# Shaping a minibinder against CDP-paratose 2-epimerase

The binder covers a largely hydrophobic helical stretch, and the loop leading into it, on a CDP-paratose 2-epimerase from Chloroflexota (possibly one domain of the enzyme). All structures here are computed, and every binding outcome is a prediction from a modelled interface, not a measurement.

Target: MNIEITRKKNNLYRLHDKTIVNASVDDTFNFFSSADNLNFITPPWLRFNIETPRPITMKKNTIIDYKLKLHMISVRWRSLIELWDPPNSFVDKQLIGPYNHWRHLHKIIRLSDKETVVEDIVDYRIPFGFLGRAINYFYVKKDLVKIFSYRKNQIVSYFNN

Starting binder: DDDDEEELKKEVFKSARKLMKELKKKLKKLKGKGKKEFKKIKKKIMSYLKKYDDSDDDDSEEYLMKALLALVRLYKMKDKLEKEEQ

Here is the predicted structure of the unmutated complex.
Amino acid sequence: MNIEITRKKNNLYRLHDKTIVNASVDDTFNFFSSADNLNFITPPWLRFNIETPRPITMKKNTIIDYKLKLHMISVRWRSLIELWDPPNSFVDKQLIGPYNHWRHLHKIIRLSDKETVVEDIVDYRIPFGFLGRAINYFYVKKDLVKIFSYRKNQIVSYFNN
Amino acid sequence: DDDDEEELKKEVFKSARKLMKELKKKLKKLKGKGKKEFKKIKKKIMSYLKKYDDSDDDDSEEYLMKALLALVRLYKMKDKLEKEEQ
């Protein structure tokens, strides 16, 4: 499945992607419980740095602070784990960051004992009124495709040894 | 409801002119507070948009990015001034 980004009302955009991995639902969900695996699936050019002290216990209301670099701009990002429902789903939401809105639903869907779908649904909105459409078209949309393509490749690589 | 590149290019220029006009008016009302910074950023935006308009594909993308970043700086300046007016 290709990464799809569609425009919704009021400059809200939805990124949608599916990745099939050779693992059980439980093993697949557990992968996302580790901060080291979050770092593994994040592109190195973002200079992603988790600032929240380890160990990090993933559960509802966990807050994760990190920094990353977008097009020469260092940004601070604070995520809230809004939902933690092992082994089925979790949601992270931006509390502090470059978007007006960012909510990332992760669905972990069983295909068989040995195969699982990781479904990513990201709803995001860019600030700056009329400029938001241009910023999305020329840069953010393209950046997100690159970021989620890297993420997909790393997840597949981890499970398909 | 897919975005059209030519429409979005026009929106960038239109949004730039609108934002610059609004900020010039606000800064005149505040008797020069921030005028020097505004003029510097405006000059950069105009230069980058001109280079964008004149350039090949690879150079064009870099100039558009720089123009958009400078426009975000103006947008933030406008928001700051509006908060100070309250």

The binder meets this surface with helix 1, the loop before it, and helix 3. Each mutant is made from the running best and compared with it.

## 1. E61->A and L68->D

In helix 3, E61 makes a backbone hydrogen bond with the target's Y139, and L68 rests against its I135 and Y139. Do these mutations favour binding or disfavour it?

They are predicted to disfavour it strongly, and no reliable pose emerges. Burying aspartate among hydrophobic residues is probably costly, though E61->A may contribute.

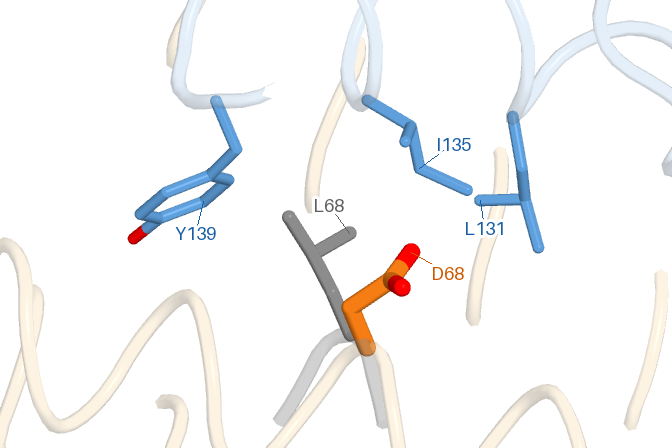
L68->D laid onto the earlier pose by target L131, I135 and Y139, with the old side chain gray, the new orange and the target blue. Throughout, dashed lines are the polar contacts of just the one model drawn; the discussion ignores those that don't recur across predictions.

## 2. L64->R and M65->I

In helix 3, L64 touches the target's F138 and Y139, and M65 its H71 and Y139. Is this mutant predicted to bind more strongly?

No, more weakly. Both positions lose Y139, including the backbone hydrogen bond from 65, and R64 sits near the target's K142, where like charges may repel.

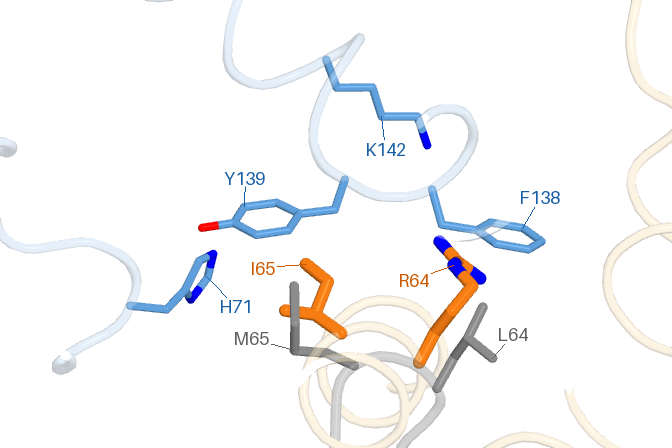
M65->I and L64->R beside target H71, F138, Y139 and K142.

## 3. L71->R and Y75->K

Further along helix 3, L71 meets the target's L131 and Y75 its F128. Would you keep this mutant or drop it?

Drop it; predicted binding suffers badly, and the binder cannot be placed with confidence. Positive charges seem poorly suited to these nonpolar partners.

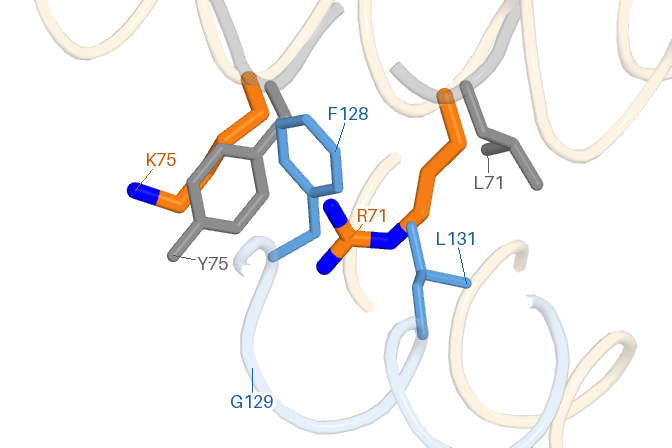
L71->R and Y75->K laid onto the earlier pose by target F128, G129 and L131.

## 4. L8->N and L64->I

L8, in helix 1, lies against the target's R133 and Y137, and L64 against its F138 and Y139. Which way does predicted affinity move?

Sharply downward, with no dependable pose. Polar asparagine may forfeit hydrophobic packing, but the altered branching at 64 could also matter.

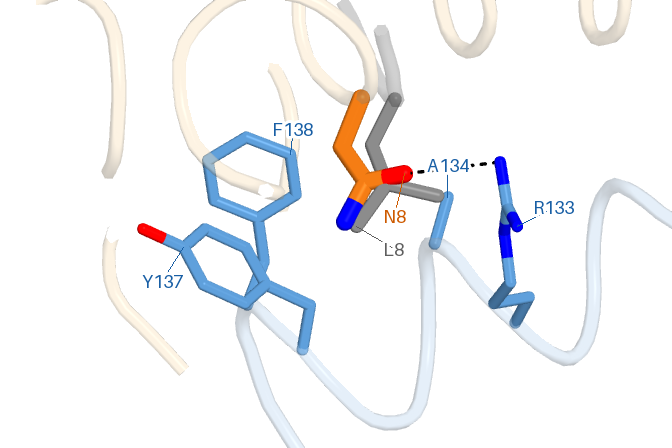
L8->N beside target R133, A134, Y137 and F138.

## 5. L8->I and M65->A

L8 contacts the target's R133 and Y137, while M65 reaches its H71 and Y139. Does this pair help binding or hinder it?

It is predicted to help, and becomes the running best. I8 adds the target's A134 and F138. A65 trades H71 for F138 and retains the backbone hydrogen bond to Y139. Helix 1 also gains the target's F130. A smaller residue at 65 may let the binder settle closer, though neither mutation can take sole credit.

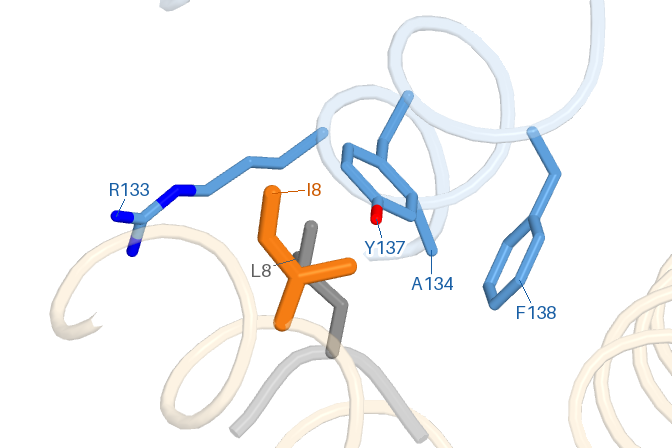
L8->I beside target R133, A134, Y137 and F138.

## 6. L68->V

L68 now touches the target's L131, A134, I135, F138 and Y139. Is the valine mutant expected to bind more strongly?

Yes, and it is carried forward. V68 retains A134, I135 and F138, while the binder's S15 picks up the target's L131. Valine touches less yet fares better, suggesting that a compact hydrophobic group fits this spot more comfortably.

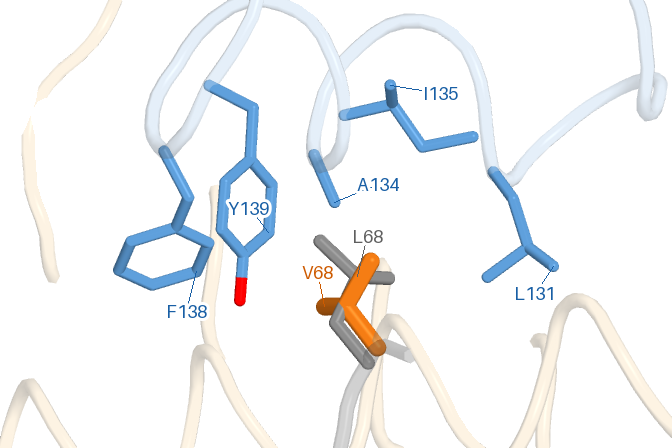
L68->V among target L131, A134, I135, F138 and Y139.

## 7. A65->M and Y75->M

A65 sits against the target's F138 and Y139. Y75 touches its F128, G129 and L131, hydrogen-bonding to the G129 backbone. Is this mutant one to keep or drop?

Drop it; modelled binding falls steeply. M65 preserves alanine's contacts, but M75 loses G129, and the binder's K76 loses the target's F128. Losing the tyrosine and adding bulk at 65 may both hurt.

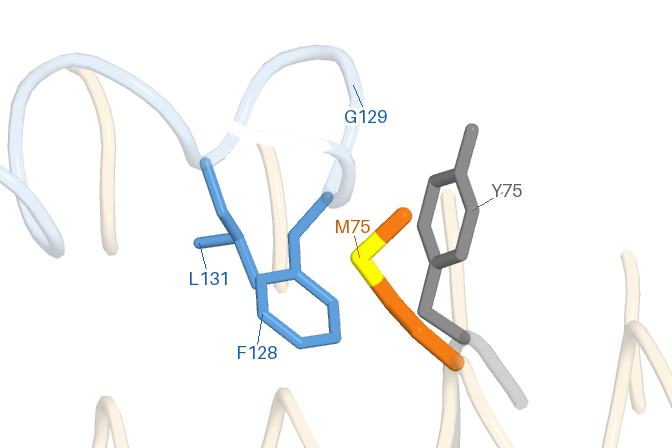
Y75->M beside target F128, G129 and L131.

## 8. L71->A and K76->L

In helix 3, L71 contacts the target's L131 and K76 its F128. Where does predicted affinity go?

Downward. Both partners remain, but the binder's Y75 lets go of the target's G129. Alanine may cover L131 less fully, though the mutations are not tested separately.

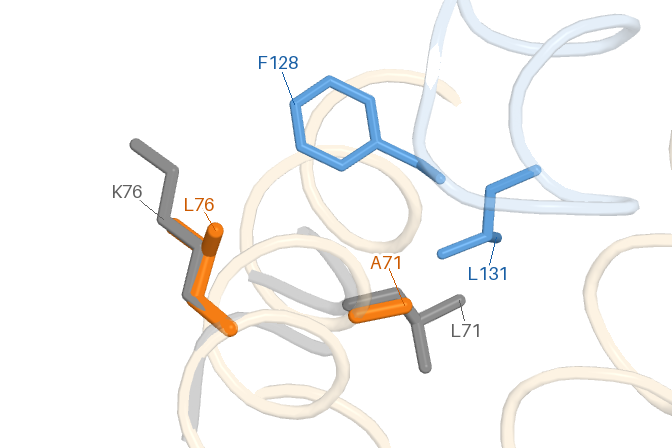
L71->A and K76->L beside target F128 and L131.

## 9. D4->E and I8->R

D4, in the opening loop, only grazes the target's Y137, while I8 nestles among its R133, A134, Y137 and F138. Is binding favoured or disfavoured?

Heavily disfavoured in the prediction, which settles on no clear pose. Arginine is the likelier cause, bringing a long, positive side chain into a hydrophobic spot beside R133.

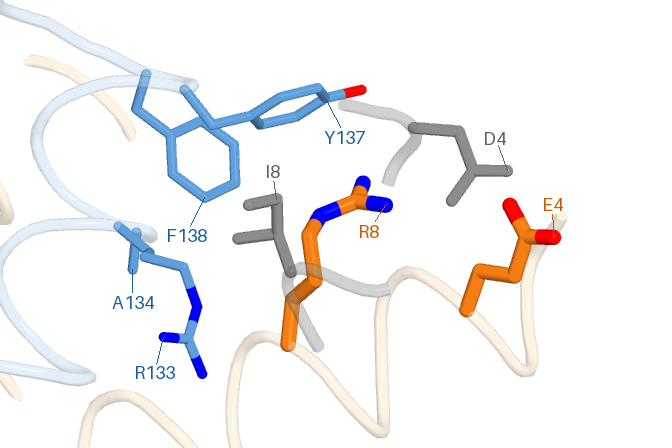
I8->R and D4->E near target R133, A134, Y137 and F138.

## 10. E61->D and L69->F

E61 now hydrogen-bonds to the target's Y137 and touches its F138. L69, also in helix 3, meets the target's Y139. Is stronger binding predicted?

No, weaker. F69 adds the target's I73, but D61 lacks the hydrogen bond, perhaps being too short to reach. The binder's Y75 also loses the target's G129.

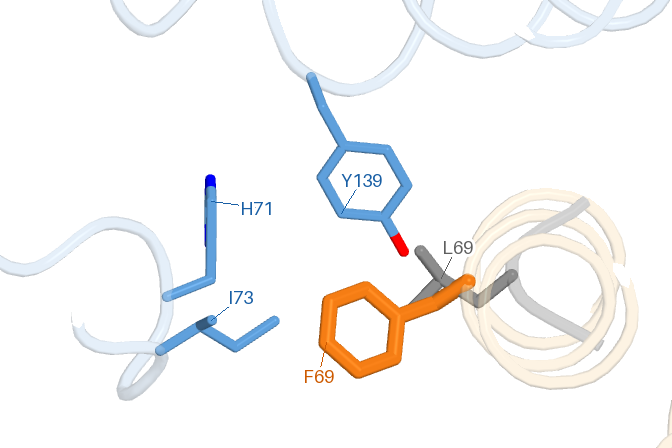
L69->F beside target H71, I73 and Y139.

## 11. L19->Y and L71->F

L19, in helix 1, just brushes the target's L131, which L71 also contacts. Would you keep these aromatic replacements or drop them?

Drop them; predicted binding is much poorer. Y19 finds the target's F130 and F71 stays on L131, but the binder's E61 and Y75 lose their hydrogen bonds. The larger rings may nudge the helices out of position.

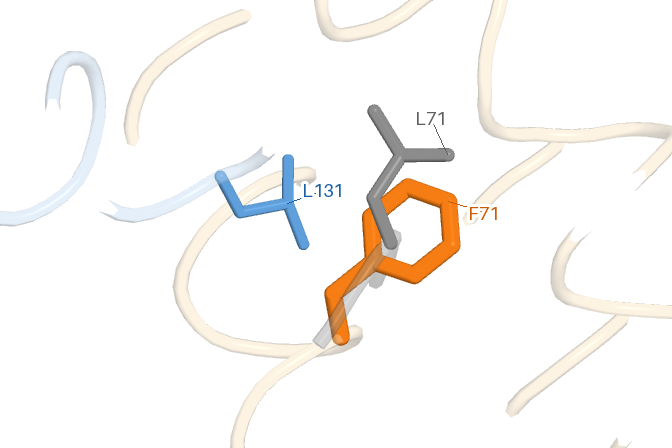
L71->F beside target L131.

## 12. A65->L

A65 lies against the target's F138 and Y139, with a backbone hydrogen bond to the latter. Which direction does computed affinity take?

Steeply downward. L65 touches both rings but loses the hydrogen bond, while the binder's I8, V68 and L69 lose the target's F138, I135 and Y139, respectively. This lone mutation suggests that bulk here props the interface open.

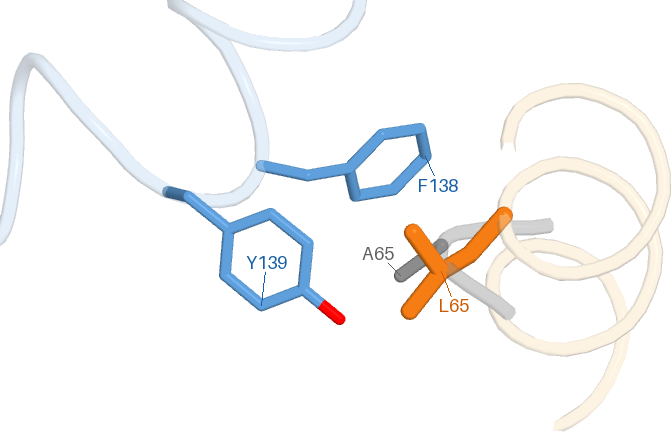
A65->L beside target F138 and Y139.

## 13. K42->D and A65->M

K42, in helix 2, has no lasting contact with the target, whereas A65 meets its F138 and Y139. Does this combination favour binding or disfavour it?

It is predicted to disfavour it. D42 stays off the interface and M65 retains alanine's contacts, yet the binder's E61 and Y75 lose their hydrogen bonds. Crowding at 65 is again plausible, although the charge reversal may contribute.

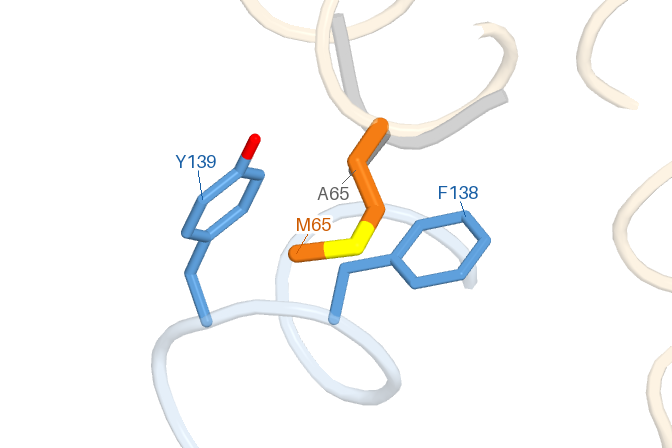
A65->M beside target F138 and Y139.

## 14. D3->E and E11->V

D3, in the opening loop, forms a salt bridge with the target's R133 and touches its Y137. E11, in helix 1, contacts the target's F130. Is this mutant predicted to bind more tightly?

Yes, and it becomes the running best. E3 retains the R133 salt bridge and reaches the target's strands, forming another with R7 and a hydrogen bond with Y13. V11 touches both F130 and R133. Longer reach at 3 and a nonpolar group at 11 may both help. The binder's Y75 loses the target's G129, so that hydrogen bond seems dispensable.

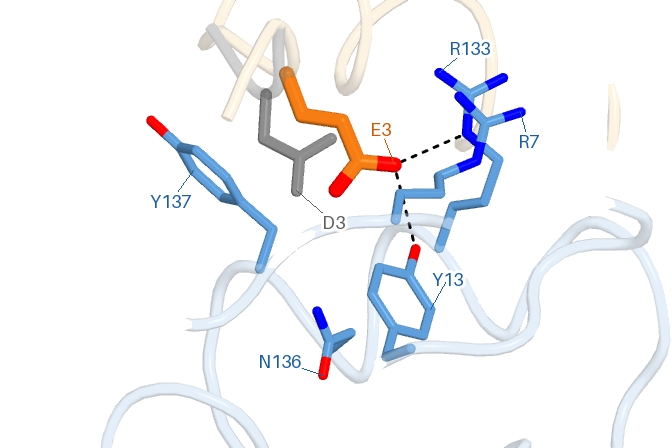
D3->E near target R7, Y13, R133, N136 and Y137.

## 15. L71->Y and Y75->F

L71 rests against the target's L131, and Y75 against its F128. Should this mutant stay or go?

Go; expected binding drops markedly. Both contacts survive, but the binder's E3 loses its hydrogen bond to the target's Y13, V11 loses R133 and K76 loses F128. A ring at 71 may be too bulky, though the contacts do not establish the cause.

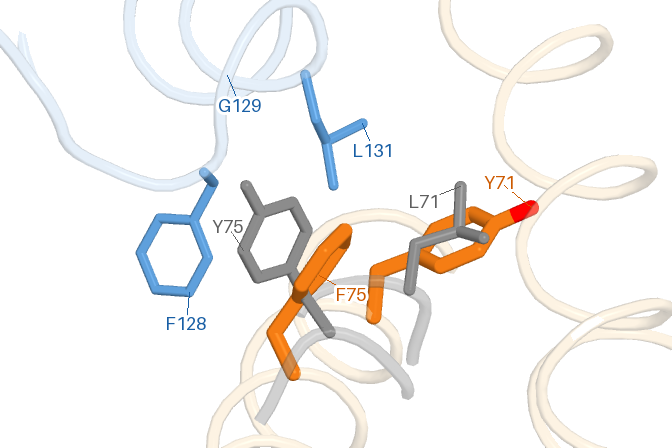
Y75->F and L71->Y beside target F128, G129 and L131.

## 16. I8->V and L71->P

I8 contacts the target's R133, A134, Y137 and F138, and L71 its L131. Which way does modelled affinity shift?

Far downward, leaving no trustworthy pose. Proline probably disrupts helix 3, so this says little about valine at 8.

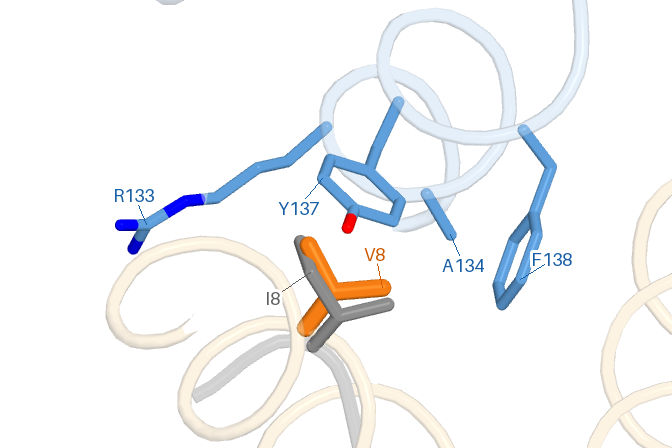
I8->V beside target R133, A134, Y137 and F138.

## 17. E3->L and S15->K

E3 pairs with the target's R7, Y13 and R133, while S15, in helix 1, touches its L131. Do these mutations help binding or hinder it?

They are predicted to hinder it greatly, and the pose shifts. L3 lies against the target's F130, R133 and Y137, and K15 stays by L131. The binder's E7 loses its salt bridge to R133, and I8 loses R133 and Y137. Removing the acid plausibly unmoors helix 1, though lysine's bulk may contribute.

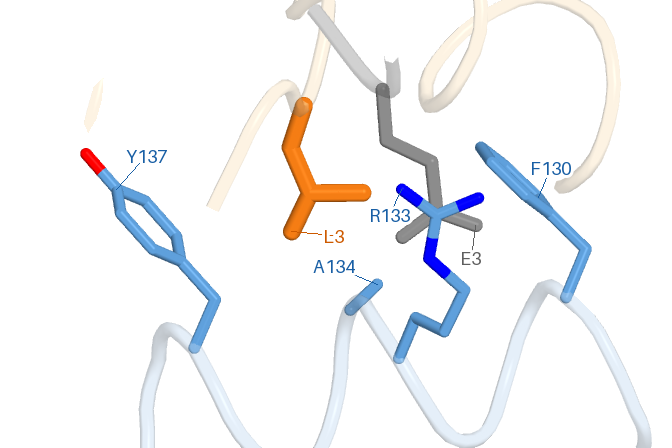
E3->L near target F130, R133, A134 and Y137, with the old binder laid onto the new pose.

## What this target wants

The overall best is mutant 14, carrying D3->E, L8->I, E11->V, M65->A and L68->V. It has a confidently modelled interface and is predicted to bind far better than the start.

Final binder: DDEDEEEIKKVVFKSARKLMKELKKKLKKLKGKGKKEFKKIKKKIMSYLKKYDDSDDDDSEEYLAKAVLALVRLYKMKDKLEKEEQ

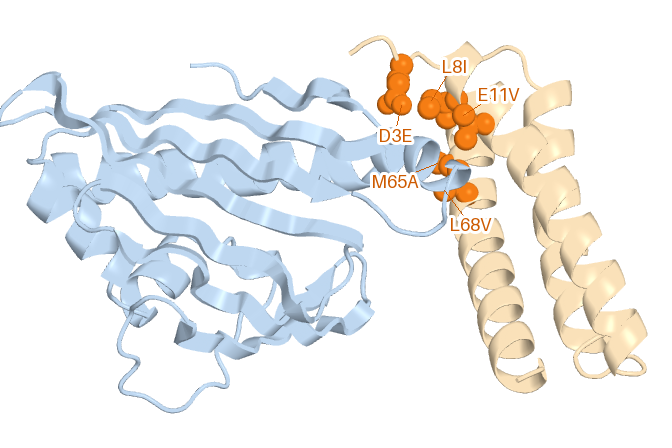
The final complex, with the target pale blue, the binder pale orange and side chains that differ from the start as orange spheres.

The predictions favour a compact hydrophobic centre: binder I8, A65 and V68 against the target's stretch from A134 to Y139, flanked by L64 and L69. They also favour keeping binder V11 on the target's F130, L71 on L131, and Y75 on F128. At the rim, glutamates suit: binder E3 and E7 for the target's arginines, and E61 for its Y137.

The predictions argue against bulk at binder position 65. With less certainty, since these mutations come in pairs, they also argue against charge at 8, 64, 68, 71 or 75, asparagine at 8, alanine, proline or aromatic rings at 71, and losing the acid at 3.